The site on this Bacillales protein, a CRISPR associated Cas6 C-terminal domain-containing protein, posed a problem of mixed chemistry. Leucines, methionines and tyrosines formed an oily, largely helical surface bordered by polar and charged groups, so a binder had to displace water from the middle while accommodating the rim. All structures and binding changes described here were computed, not measured.

Target sequence: MRVICSFQVKKLPLHYRMAIVSIMKESIRASSEEYYEKLYMNQKTKPFVFSPFLKNFCLKGDEIELDELRVIVSSPDYEFLLHLYNGLQSKKRFEYKGYEFIRRKIVMGEEKKITSSAVIFRTLSPLLIEDEKKIPIAPDDPNYEKHINYLADTILYEYREKGLYRPLTVRPIRFKKTVIKESNHQFTEKYGEQQHLYFTAYHGLFKVSGEPADLQLLYQLGLSKRRNQGFGMLEVEEVKE

Starting minibinder, 77 residues: MKSEREILLDIGLKIAKEKGLDVEEVRKTFEKYTKEYEENSKFSDRDIFKLMMFILRHFNDKGSTVTIGGKEFKFDN

The predicted pose of the binder on its target:
Amino acid sequence: MRVICSFQVKKLPLHYRMAIVSIMKESIRASSEEYYEKLYMNQKTKPFVFSPFLKNFCLKGDEIELDELRVIVSSPDYEFLLHLYNGLQSKKRFEYKGYEFIRRKIVMGEEKKITSSAVIFRTLSPLLIEDEKKIPIAPDDPNYEKHINYLADTILYEYREKGLYRPLTVRPIRFKKTVIKESNHQFTEKYGEQQHLYFTAYHGLFKVSGEPADLQLLYQLGLSKRRNQGFGMLEVEEVKE
Amino acid sequence: MKSEREILLDIGLKIAKEKGLDVEEVRKTFEKYTKEYEENSKFSDRDIFKLMMFILRHFNDKGSTVTIGGKEFKFDN
């Protein structure tokens, strides 16, 4: 299921994904302190992915000027989505490091049902795929399919305690490299210095063949490292046999 | 195995309890409207989710009108 939240915001920092993470945490906490503790007082990856959309953005030095921030959140987990929706509805204004966000409408997004053994996915947020040494890999890497299968198996196992029903076949169609700049908030607060984390990720299209139930969950959970930080959200471009 | 309706009800009642709302009235309202509309149209998971969210807001704010499955509801105060 998908939830879309729009924000009136004039400016964002370059590391704006951390602002979205902060807003989501604050919203979950506003809905339920008990659920917030259950969700965030552990090291587990949470059962969601998101994609930011910056309407009419322009880079101005170390800031981004824009008309609107839209955040699309996808999850198969109704408990997560109900708490997120409830928390977002309960607050009109959010703040992150002096940047103000005025919440606009919250709507339910469209979600396709995958009933076929093959699909073309388009990235809504870029894919961060890593090797066993946590080094980002490109879609043209000869081991790309192997690492996707390992990652997908892990994502599904974490969610349902069962990995892939069968291996994925993955064919990259078209990808563009992107470098995403983020901030280590804890380090910056502790030392008073701003440090940036850089992630090499890829936007594009790829064909996936596999079990329809696995494809549906990967579509809902996302297919990337750092899904909870806005990487790996997918859209169904085409369903194929 | 619980249906999507049962899962959403359980979670919604848990939210209602934590917010100090009347849990039994939330249950009765959800069950009433899901039963009445299942006779005339099939609710999607999206519709059932939306219904639970509007019930919780109604008991908190009162006087809400909502459209679900193409039908308009007005909850009694």

The starting design, which served as the first running best, met the target through its helices 1 and 3.

## Mutant 1: position 71

Swapping K to I at position 71 was predicted to leave binding about the same. Neither side chain at this strand 2 position made steady contact with the target, and the swap was not kept.

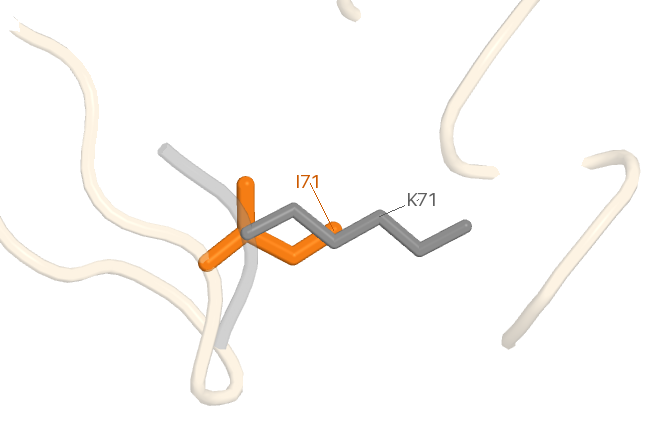
K to I at position 71, with the old side chain gray and the new one orange; target residues, blue in close-ups, were too distant to draw here. These views use one predicted model apiece and draw its polar contacts as dashes; the description keeps to bonds found in a majority of the models.

## Mutant 2: positions 4, 14, 18 and 46

Together, E to R at position 4, K to I at 14, E to K at 18 and R to Q at 46 were predicted to diminish binding. Binder E4, E18 and R46 had hydrogen-bonded to target Y78, S32 and the M108 backbone, respectively, while binder K14 grazed target E79. The mutant could not be placed reliably on the target, and no single swap could be blamed.

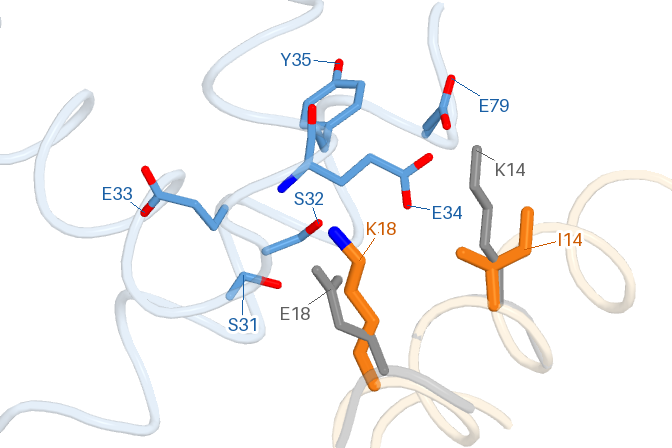
E to K at position 18 and K to I at 14, overlaid on the earlier pose near target S32, E34 and E79.

## Mutant 3: positions 4, 45, 46 and 49

This mutant combined E to D at position 4, D to A at 45, R to Y at 46 and F to W at 49, and predicted binding diminished. Binder E4 and D45 had hydrogen-bonded to target Y78, and binder F49 had nestled among target M1, L81, L82 and M108. Tryptophan may have crowded that patch, but the new arrangement was too uncertain to tell.

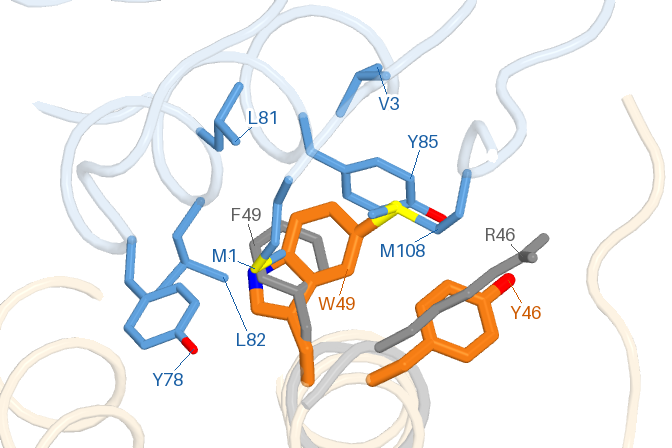
F to W at position 49 and R to Y at 46, with target M1, L81, L82 and M108.

## Mutant 4: positions 4, 45, 46 and 53

The swaps E to V at position 4, D to Y at 45, R to L at 46 and M to Y at 53 were predicted to diminish binding. They replaced side chains that had hydrogen-bonded to target Y78 and M108, and put a ring where binder M53 had rested on target Y85. Lost polar bonds or added bulk could have been responsible; no dependable complex emerged to distinguish them.

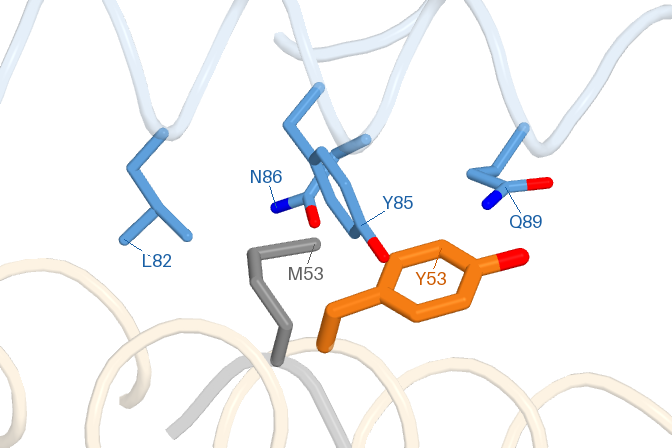
M to Y at position 53, with target L82, Y85, N86 and Q89.

## Mutant 5: position 8

On its own, L to A at position 8 diminished predicted binding. The helix 1 leucine had lain against target Y78 and L82, whereas the alanine mutant had no clear docking position. A methyl group was probably too short to cover those residues.

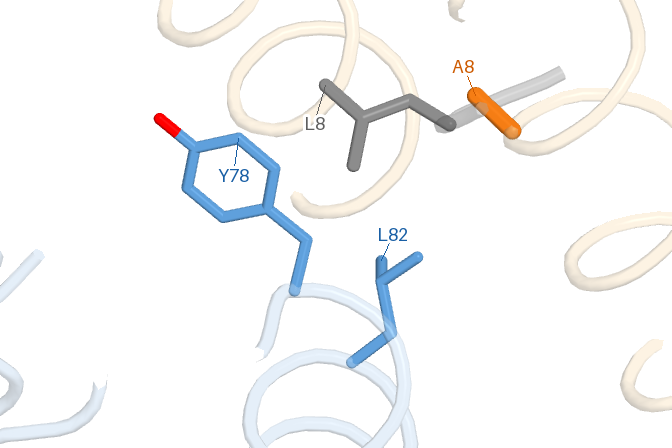
L to A at position 8, beside target Y78 and L82.

## Mutant 6: position 45

With D to N at position 45, predicted binding hardly moved, and the starting design remained the running best. The helix 3 aspartate had hydrogen-bonded to target Y78, while asparagine only brushed target M1 and Y78. That bond therefore seemed dispensable.

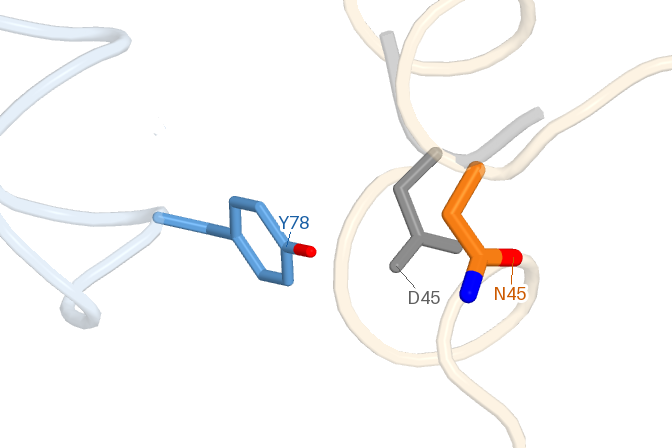
D to N at position 45, beside target Y78.

## Mutant 7: position 49

Changing F to N at position 49 was predicted to diminish binding. The phenyl ring on helix 3 had covered target M1, L81, L82 and M108, and without it the binder's placement became uncertain. A small polar amide was presumably a poor partner for those oily side chains.

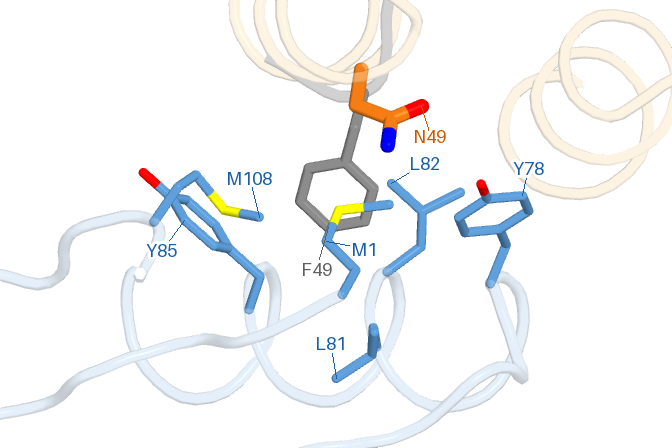
F to N at position 49, overlaid on the earlier pose among target M1, L81, L82 and M108.

## Mutant 8: position 49

The swap of F to E at position 49 diminished computed binding. No trustworthy contacts replaced those of the ring. Burying a carboxylate against the target's leucines and methionines would strip away its water without offering a countercharge, a likely reason for the loss.

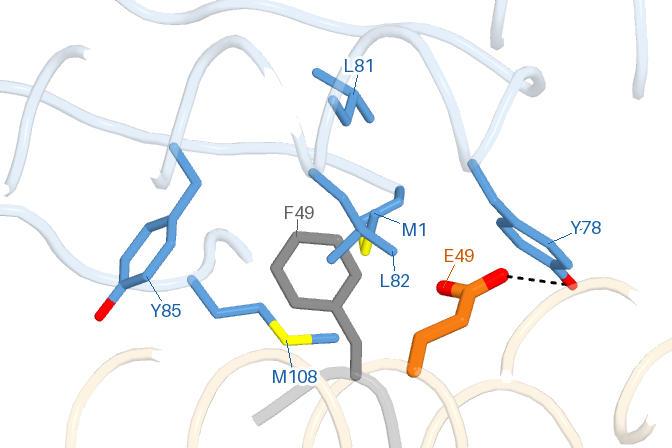
F to E at position 49, among target M1, L81, L82 and M108.

## Mutant 9: positions 8, 11, 19 and 49

Combining L to F at position 8, I to Y at 11, K to E at 19 and F to G at 49 was predicted to diminish binding sharply. Binder L8, I11 and F49 had all converged on target L82, and binder K19 had hydrogen-bonded to the backbone of target A30. The mutant's orientation was unresolved. Losing the ring at 49 plausibly contributed, though its share could not be separated.

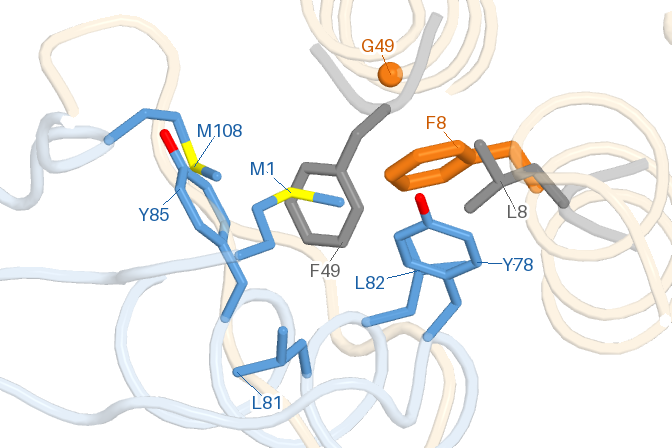
F to G at position 49 and L to F at 8, overlaid on the earlier pose near target Y78, L82 and M108.

## Mutant 10: position 7

Swapping I to L at position 7 made little difference to predicted binding. The isoleucine had only skimmed target Y78, and leucine made no lasting contact. A salt bridge appeared between binder R46 and target E110 without evident benefit, and the swap was dropped.

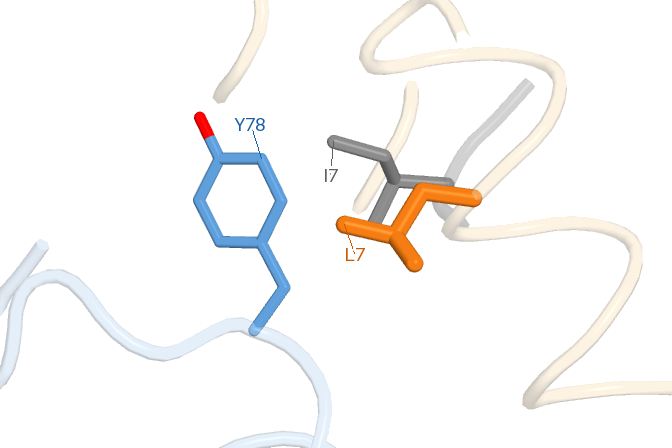
I to L at position 7, near target Y78.

## Mutant 11: positions 7, 19, 46 and 49

As a set, I to V at position 7, K to P at 19, R to A at 46 and F to Y at 49 were predicted to diminish binding. Binder K19 and R46 had both donated hydrogen bonds to the target backbone, which their replacements' side chains could not do. Proline might also have disturbed helix 1, and tyrosine brought a hydroxyl to an oily patch, but without a reliable complex these remained guesses.

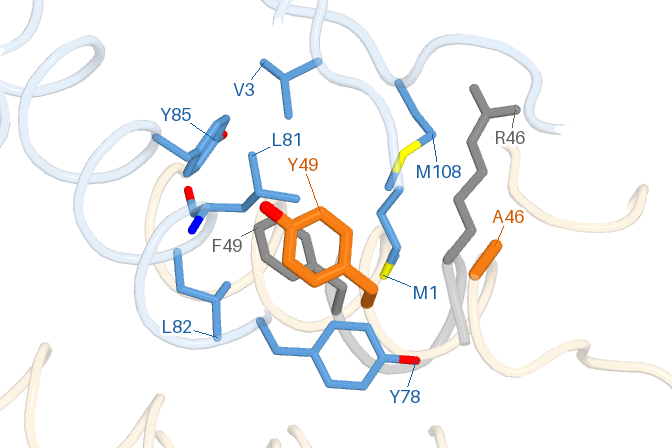
F to Y at position 49 and R to A at 46, with target M1, L81, L82 and M108.

## Mutant 12: positions 8, 46, 50 and 60

Made together on the starting design, L to I at position 8, R to Q at 46, K to L at 50 and N to A at 60 were predicted to boost binding. This mutant became the running best.

Binder I8 still lay against target Y78 and L82. Binder Q46 touched target M1 and M108, and its hydrogen bond went to the backbone of target G109 instead of M108. Where binder K50 had lacked a steady partner, L50 reached target Y85 and M108. Position 60 stayed out of contact, and binder D45 lost its bond to target Y78. Wider nonpolar coverage was a plausible explanation, although none of these swaps was tested alone.

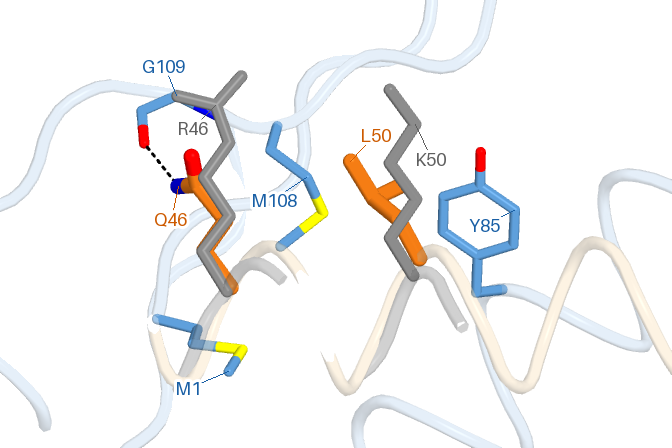
R to Q at position 46 and K to L at 50, with target M1, Y85, M108 and G109.

## Mutant 13: position 4

Shortening E to D at position 4 boosted predicted binding, and the swap was carried forward. In the previous running best, the glutamate had touched target Y78 without a hydrogen bond; aspartate both touched and bonded to it. Binder D45 also regained its bond to that tyrosine, and binder I15 met target L82. The shorter acid may have seated the helices better, a benefit perhaps masked by the accompanying swaps in mutant 3.

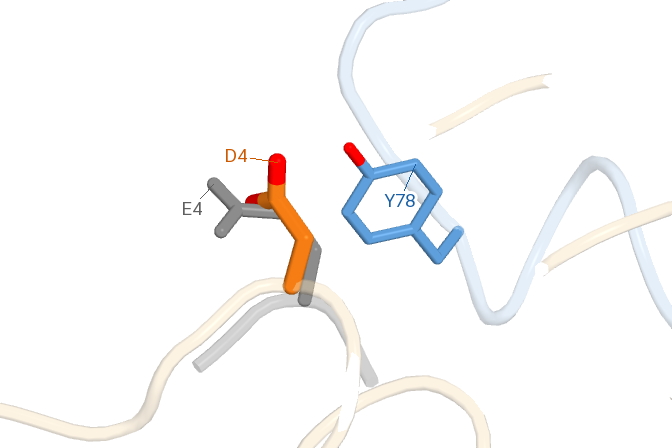
E to D at position 4, beside target Y78.

## Mutant 14: position 53

Trimming M to A at position 53 was predicted to boost binding greatly, giving a new running best. Methionine had spread across target L82, Y85 and N86. Alanine kept the contact with target Y85, its backbone hydrogen-bonded to target N86, and neighbouring binder M52 settled against target L82.

The smaller side chain probably let helix 3 approach more closely, consistent with the loss when mutant 4 included tyrosine here. The gain came even though binder I11 left target L82 and binder E18 and K19 lost their bonds to target S32 and A30.

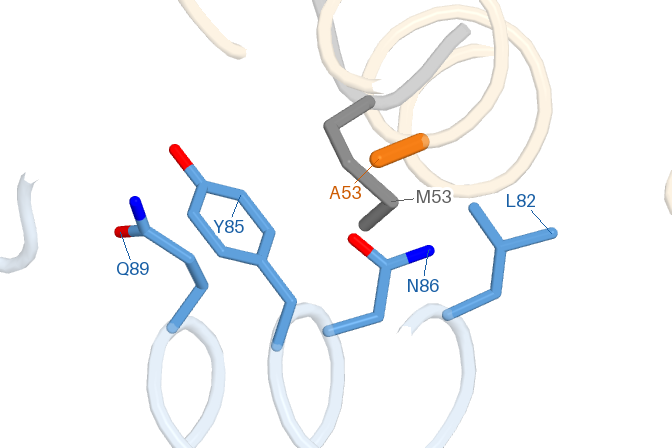
M to A at position 53, with target L82, Y85, N86 and Q89.

## Mutant 15: position 37

After Y to H at position 37, predicted binding stayed level with the running best. This helix 2 position had no stable target contact with either ring, and tyrosine was retained.

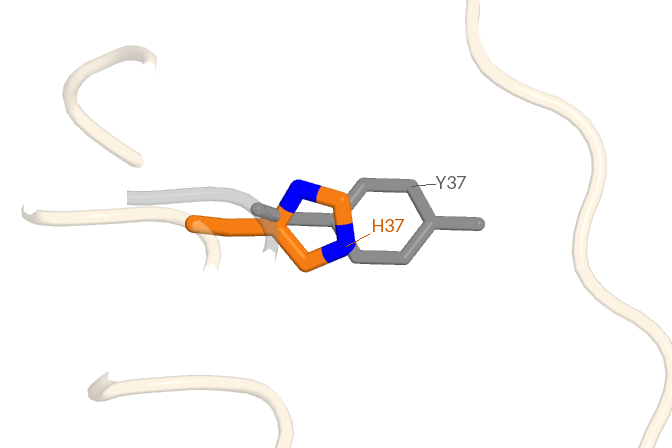
Y to H at position 37, with no target residue near enough to draw.

## Mutant 16: position 11

The swap of I to A at position 11 was predicted to leave binding essentially unchanged and was not adopted. Alanine still touched target Y78 and E79, while binder K14 and I15 gained contact with target E79, perhaps compensating for the lost bulk.

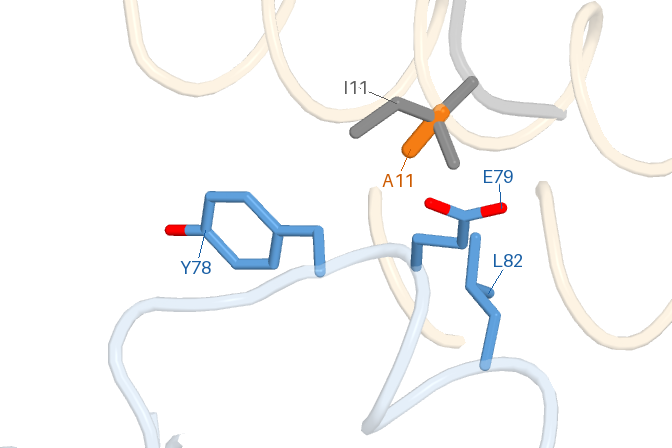
I to A at position 11, with target Y78, E79 and L82.

## What the predictions favored

Mutant 14 was the best design overall, with far stronger predicted binding than the start. It carried D4, I8, Q46, L50, A53 and A60.

Final sequence: MKSDREIILDIGLKIAKEKGLDVEEVRKTFEKYTKEYEENSKFSDQDIFLLMAFILRHFADKGSTVTIGGKEFKFDN

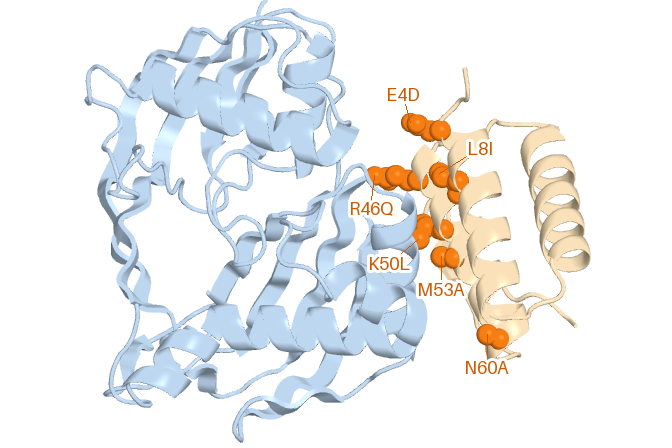
The final complex, with the target pale blue, the binder pale orange and side chains that differ from the start as orange spheres.

The predictions favored a nonpolar centre built around binder F49, which covered target M1, L81, L82, Y85 and M108. Beside it on helix 3, they favored a small residue at 53, whose backbone could reach target N86. Leucine at 50, against target Y85 and M108, and glutamine at 46, bonded to the backbone of target G109, were supported only as part of a group. On helix 1, target Y78 was best served by a short acid at 4 and leucine or isoleucine at 8, while binder I15 covered target L82 and H83.

Binder positions 7, 11, 37, 45 and 71 tolerated the single swaps tried. The predictions argued against alanine at 8, a long side chain at 53, and a polar or charged residue in place of F49.